# Substitutions in a minibinder against SdhE

The target is the FAD assembly factor SdhE from Gammaproteobacteria.

Target sequence: MSEQNLNAEEHIRRLRWHCRRGIKEVEVLLVPFFEERYTQLNPQDQQRFELLLEQHDVDMFEWFTHRSKPEDPDLAHIVSLVLSRVGS

Starting binder sequence: SRKEFERRKKRALRKARRVLRIVLKNATKEQARKFKELIRKLEKAETEDEYDKYMMESYILAYNFLGMDPNELFDMLLAQ

Backbone model:
């Protein structure tokens, strides 16, 4: 097994773990988006998703339920991508 | 408990069906079809994880299709 493949698998496992959250309404959006879309994202959007995972659960809950908007344009972009998986 | 889960799901389905009536009057037939399908998934949910997922997806679709006040739709999500 190549070192690059092992590192990529380890990175994916770590991100999958980080998608687990204390607020279920946040987790149920992050997990399916990660499993279905993450590897298909361009590198910039992958970085945006990783940035999103560093945010607090309460902030994400408010963004996903439209009770507030992220001030950071990169966060606003990835929040809109996460929501778009559900449908338009 | 299972009984509490089923009571909560029953209340949520009543609210979702009220939202569906609004979707039927105010949105496209394709949007109504998508919302009906999600209600069927919610109806068939057997675990808390499935319920939480389909409830949140229902909230998002209702917001997207109707442009309704988030506070009205938020009450559907957190069923009191």
């Amino acid at each position: 097994m190549s070192e690059q493949n092992l590192n990529a698998e380890e990175h994916i496992r770590r991100l999958r773990w980080h998608c687990r959250r204390g607020i279920k309404e946040v987790e149920v959006l992050l997990v399916p988006f990660f499993e279905e879309r993450y590897t298909q994202l361009n590198p910039q959007d992958q970085q945006r998703f990783e940035l999103l995972l560093e945010q607090h659960d309460v902030d994400m809950f408010e963004w996903f339920t439209h009770r507030s908007k992220p001030e950071d344009p990169d966060l606003a972009h990835i929040v809109s991508l996460v929501l778009s998986r559900v449908g338009s | 408990s299972r009984k509490e889960f089923e009571r909560r799901k029953k209340r949520a389905l009543r609210k979702a069906r009220r939202v569906l009536r609004i979707v039927l009057k105010n949105a496209t037939k394709e949007q109504a079809r998508k919302f009906k399908e999600l209600i069927r998934k919610l109806e068939k949910a057997e675990t808390e994880d499935e319920y939480d997922k389909y409830m949140m997806e229902s909230y998002i679709l209702a917001y997207n299709f109707l442009g309704m006040d988030p506070n009205e739709l938020f009450d559907m999500l957190l069923a009191q």

All structures and binding effects here are inferred by computation, not observed in experiments.

## 1. E57W and I60L

With E57W and I60L, predicted binding is greatly weakened relative to the running best, which is the starting design. On binder helix 3, E57 forms a salt bridge with target R85, while I60 nestles against target L29, L83 and V86. The candidate has no reliable pose. Losing the charge pair or reshaping the hydrophobic contact could be responsible.

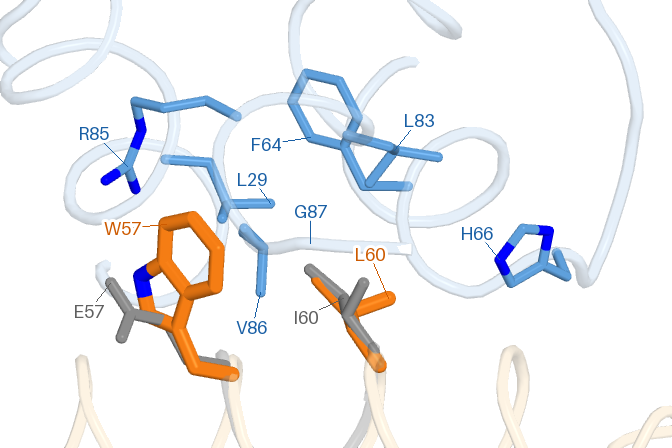
E57W and I60L, with old side chains in gray, new ones in orange, and target residues including L29, L83, R85 and V86 in blue. Throughout, dashed lines are the polar contacts of just the one model drawn; only those that persist from model to model count as bonds in the text.

## 2. K53L and M56L

The computed change in binding for K53L with M56L is a large decrease. Binder K53 lies against target V28 and P32, and binder M56 against target E25, V28 and L29. With both leucines, the binder cannot be placed with confidence. Branched leucine may fit poorly where flexible methionine sits, but neither substitution is tested alone.

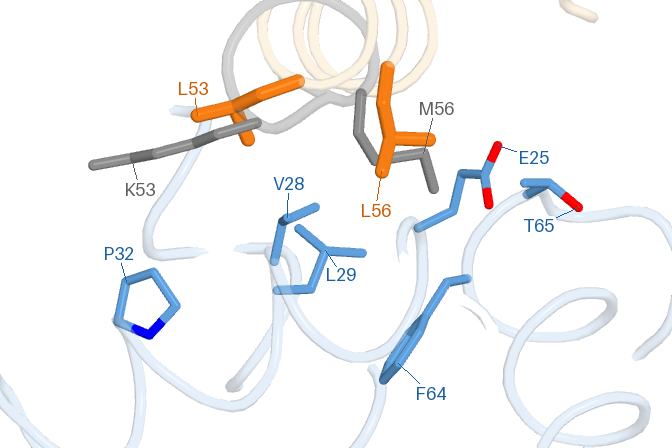
K53L and M56L near target E25, V28, L29 and P32.

## 3. M56I and Y59I

After M56I and Y59I, the binder is expected to lose much of its affinity. Binder Y59 rests on target T65, about a helical turn from binder M56. Isoleucine branches close to the backbone and reaches less far than either original residue, which may explain why no dependable complex emerges.

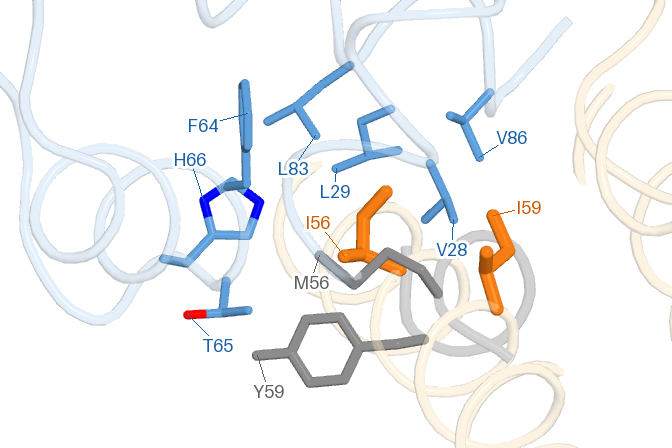
M56I and Y59I with target V28, L29, F64 and T65.

## 4. M56R and F65I

Modelled binding after M56R and F65I deteriorates sharply. Arginine brings a charge to the methionine's partly hydrophobic site at target V28 and L29, while isoleucine replaces a ring that leans on target S88. Either could account for the candidate's uncertain placement.

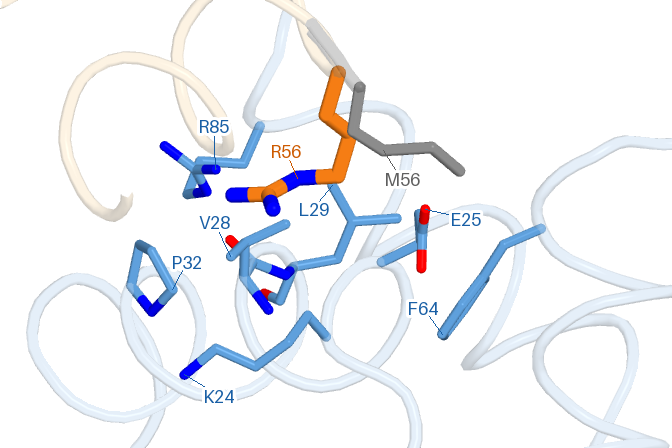
M56R with target K24, E25, V28 and L29.

## 5. Q31N

According to the prediction, Q31N likely diminishes binding a great deal. Q31, on binder helix 2, only grazes target S88, yet shortening it by one methylene group leaves no trustworthy pose. So faint a contact does not explain the result.

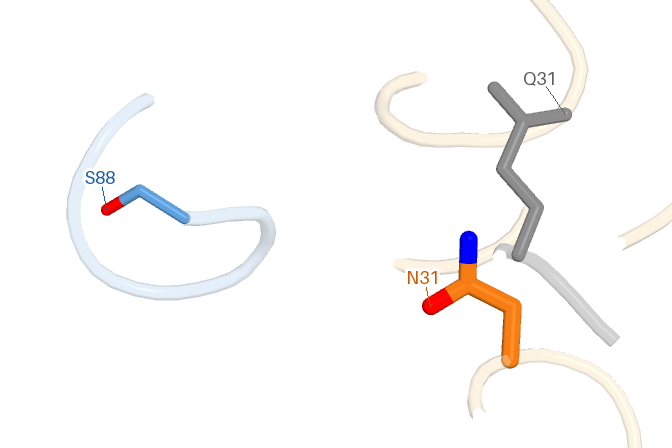
Q31N beside target S88.

## 6. I60Y and L77K

For I60Y with L77K, the prediction is much weaker binding than the running best. L77, on binder helix 4, has no lasting contact with the target, whereas binder I60 sits among target L29, L83 and V86. A bulky tyrosine may crowd that patch, though the candidate's pose is unresolved and the lysine could contribute.

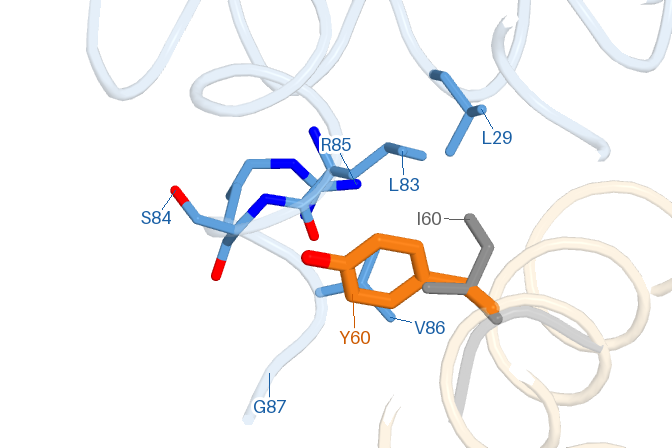
I60Y with target L29, L83 and V86.

## 7. F74Y

The predicted change in binding for F74Y is essentially none. Neither ring at this position on binder helix 4 touches the target consistently, so the added hydroxyl presumably has little to gain or disturb. The starting design remains the running best.

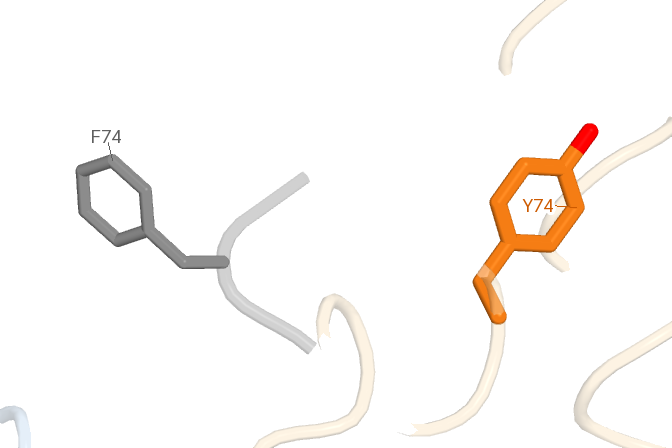
F74Y, with no target residue close enough to draw.

## 8. D52N and K53H

After D52N and K53H, a large loss in affinity is expected. Binder D52 brushes target K24 and V28, and binder K53 lies along target V28 and P32. The candidate finds no convincing placement. Removing a negative charge near the target lysine might matter, as might exchanging a long, flexible side chain for a short polar ring.

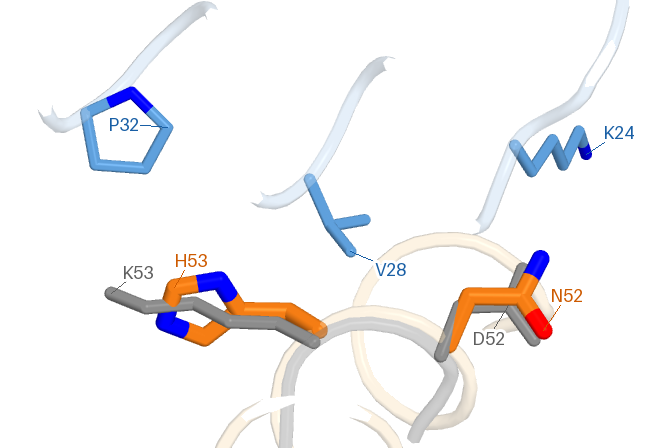
D52N and K53H near target K24, V28 and P32.

## 9. E57R and L61P

Computed binding after E57R and L61P deteriorates severely. The first substitution turns the salt bridge with target R85 into a meeting of like charges. The second removes a leucine that covers target V86 and G87 and puts a helix-breaking proline into binder helix 3. Both are plausible reasons for the lack of a settled pose.

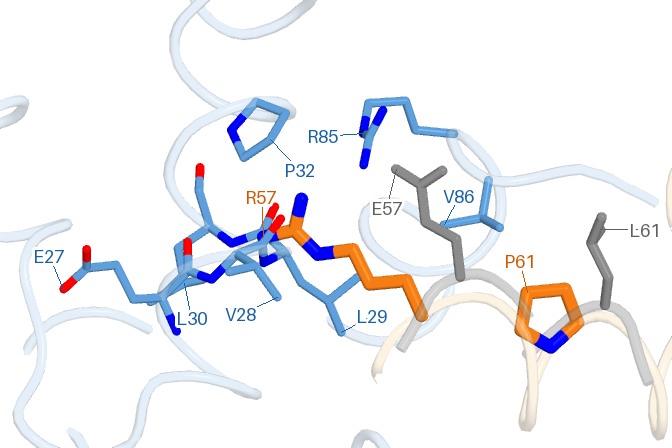
E57R and L61P with target residues including R85 and V86.

## 10. M56S

The model suggests that M56S strongly diminishes binding. Small, polar serine probably cannot replace the methionine's packing against target E25, V28 and L29, and no reliable complex results. Because this substitution comes alone, it points to binder M56 itself as important.

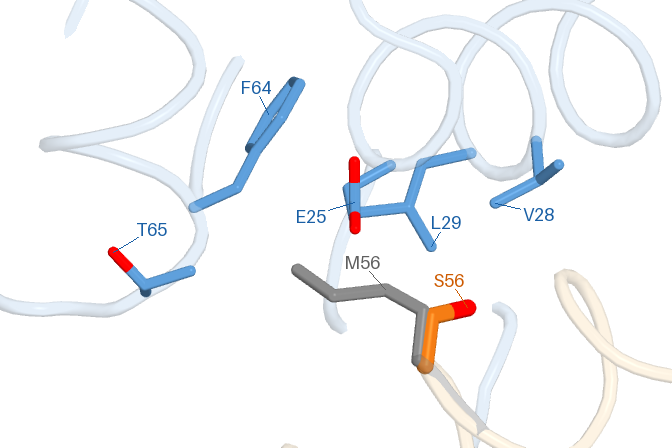
M56S with target E25, V28 and L29.

## 11. M56L and L61V

With M56L and L61V, predicted binding falls far below the running best. Both positions stay hydrophobic, yet the binder's placement becomes uncertain. Reach and shape may matter where binder M56 meets target V28 and L29, where binder L61 meets target V86 and G87, or at both sites.

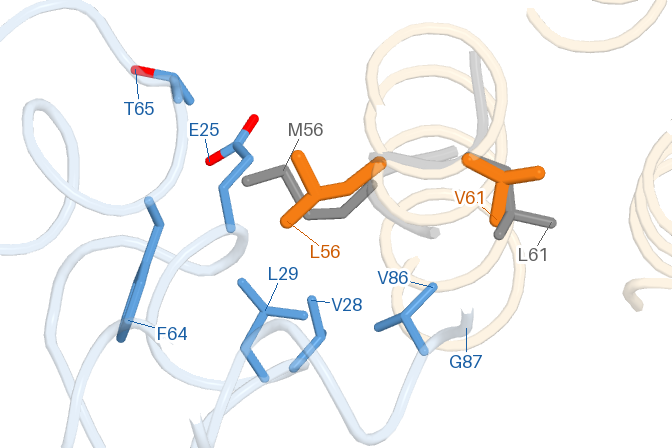
M56L and L61V with target V28, L29, V86 and G87.

## 12. Y59E

For Y59E, the computed change in binding is a steep decrease. The binder's tyrosine offers target T65 a broad aromatic surface. Glutamate is smaller and costly to shield from water, which probably makes it a poor replacement, and the candidate has no well-defined pose.

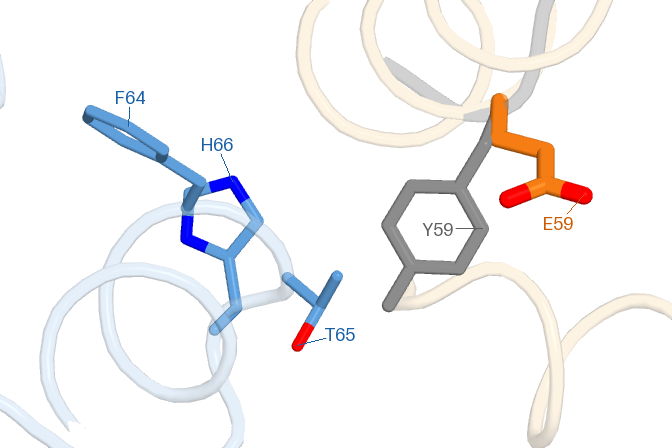
Y59E near target F64, T65 and H66.

## 13. Y63E and F65M

After Y63E and F65M, the binder is predicted to show far lower affinity. Binder Y63 rests against target H66, and binder F65 against target S88. Without these rings the complex cannot be modelled reliably, suggesting that at least one supplies useful packing. The running best is still the starting design.

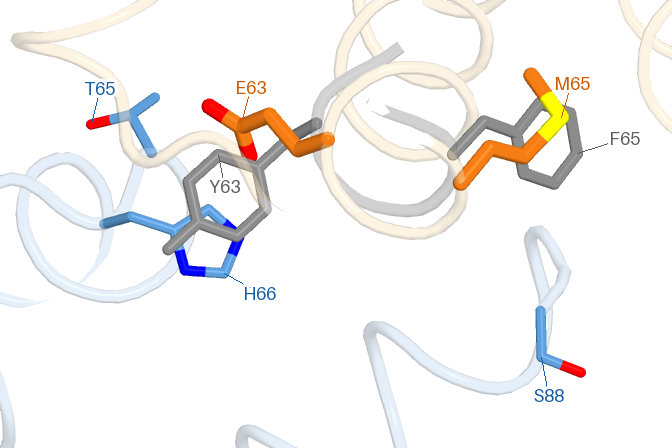
Y63E and F65M with target T65, H66 and S88.

## 14. E72I

Modelled binding after E72I improves greatly. Neither glutamate nor isoleucine at this position on binder helix 4 keeps contact with the target, but nearby binder P70 now settles against target H66. The effect may be indirect, perhaps through a shift in how the start of that helix sits. E72I is carried forward in the new running best.

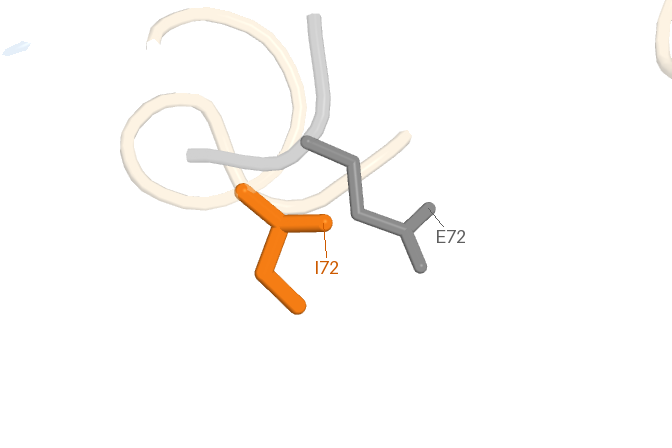
E72I, with no target residue near enough to show.

## 15. K53E and N71D

For K53E with N71D, binding is predicted to be much weaker than in the running best. There, binder K53 touches target V28 and binder N71 forms a hydrogen bond with target R67. The candidate has no credible pose. Added negative charge may be unwelcome near target E25 and E27, but the two substitutions cannot be separated.

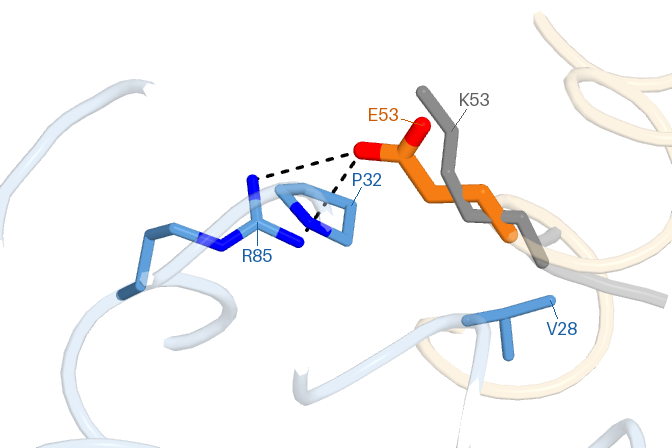
K53E with target V28, P32 and R85.

## 16. L20Y and Q80D

The computed change in binding for L20Y with Q80D is an increase. Position 20 on binder helix 1 and position 80 at the binder's C-terminus make no persistent target contact before or after, so the contacts do not explain the gain. The hydrogen bond from binder N71 to target R67 even disappears, suggesting that it is dispensable. Both substitutions join E72I in the running best.

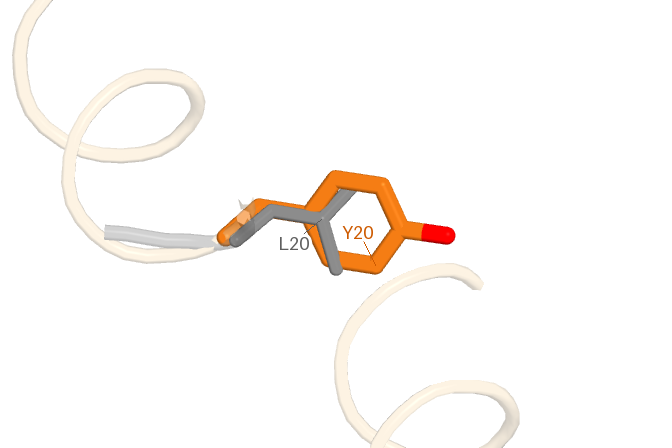
L20Y, with no target residue within drawing range.

## 17. D52H and K53L

After D52H and K53L, the binder is expected to gain affinity over the running best. Binder D52 rests only on target K24, whereas H52 lies against both target K24 and V28. Binder L53 keeps the lysine's contact with target V28, while binder M56 loses its own contact there. The new pair may give this valine a less charged, better-matched cover, and both substitutions are carried forward.

K53L also appears in candidate 2, which casts suspicion on M56L for that loss, although the surrounding sequence differs.

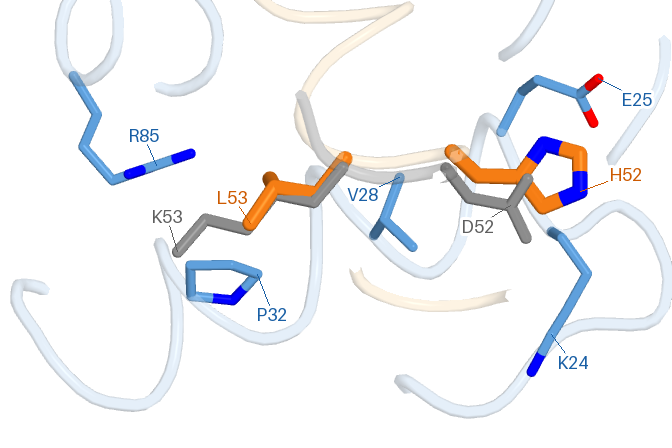
D52H and K53L near target K24, E25, V28 and P32.

## 18. I60E and Y63H

Predicted binding after I60E and Y63H deteriorates drastically. Glutamate puts a charge where binder I60 meets the hydrophobic target residues L29, L83 and V86, and histidine shrinks the ring facing target H66. Burying a charge seems the likelier problem, but there is no dependable pose or single substitution to confirm it.

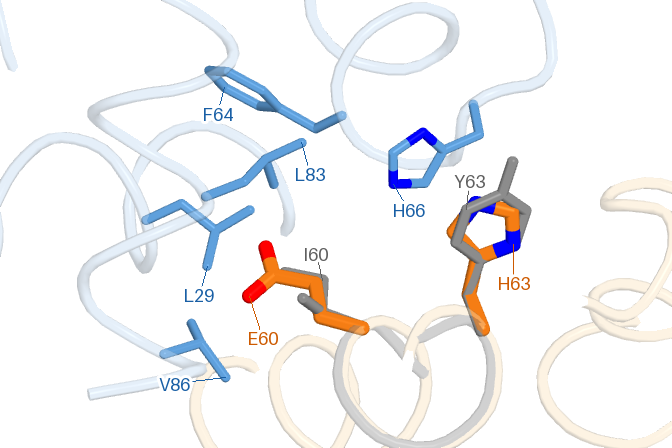
I60E and Y63H with target L29, H66, L83 and V86.

## 19. L24K

By the model's account, L24K likely has little effect on binding. This position on binder helix 1 has no regular contact with the target as either leucine or lysine, which fits the outcome. The substitution is not kept.

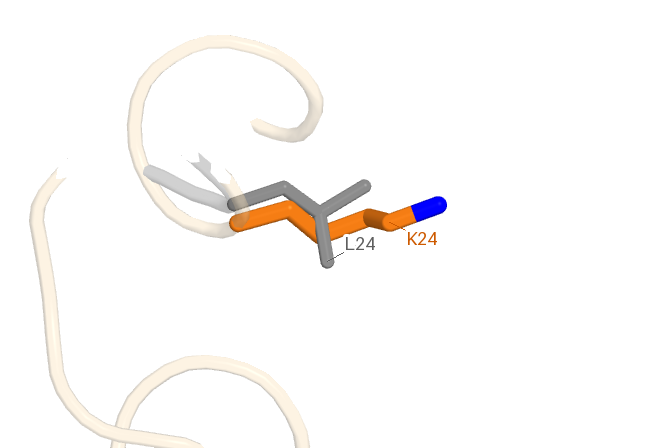
Binder substitution L24K, with no target residue close enough to appear.

## The best design

The best design is candidate 17, which carries L20Y, D52H, K53L, E72I and Q80D. Its predicted binding is far better than that of the starting design, and its interface is modelled with confidence.

Final sequence: SRKEFERRKKRALRKARRVYRIVLKNATKEQARKFKELIRKLEKAETEDEYHLYMMESYILAYNFLGMDPNILFDMLLAD

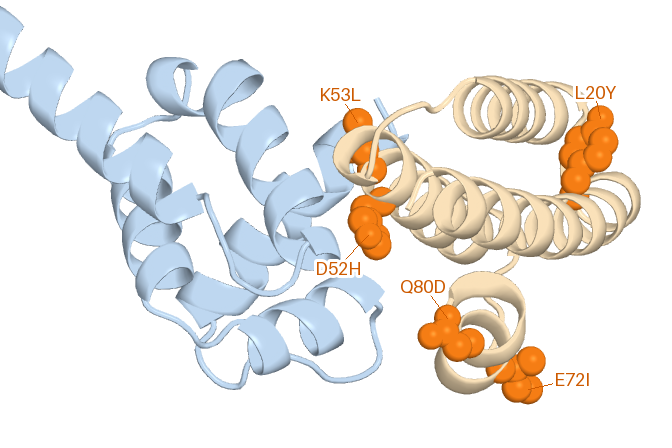
The whole final complex, with the target in pale blue, the binder in pale orange, and side chains that differ from the start as orange spheres.

## What SdhE wants from a binder

The predictions favor a closely fitted hydrophobic face on binder helix 3. In the final complex, binder M56 meets target E25, L29 and F61, binder I60 meets target L29, L83 and V86, and binder L61 also covers target V86. Methionine is preferred at position 56, where serine alone is heavily penalized. The case for I60 and L61 rests on their contacts and on paired substitutions.

Aromatic side chains are favored beside this face. Binder Y59 lies on target T65 and forms a hydrogen bond with its backbone, and binder Y63 leans on target H66. From binder helix 4, P70 also touches target H66, and F74 now rests against target F61, T65 and R67.

At the edges, the favored design pairs acids with the target's basic residues: binder E57 with target R85, and binder D49 with target K24, although D49 also sits near the like charge of target E27. Histidine and leucine together at binder positions 52 and 53 suit the surface around target V28.

The predictions argue against new charges at binder positions 56, 59 and 60, and against assuming that one hydrophobic side chain can stand in for another there. Reversing the charge of binder E57 together with a proline in helix 3 is also disfavored. Positions with little or no target contact still deserve attention, since E72I brings a large predicted gain and the seemingly mild Q31N a large predicted loss.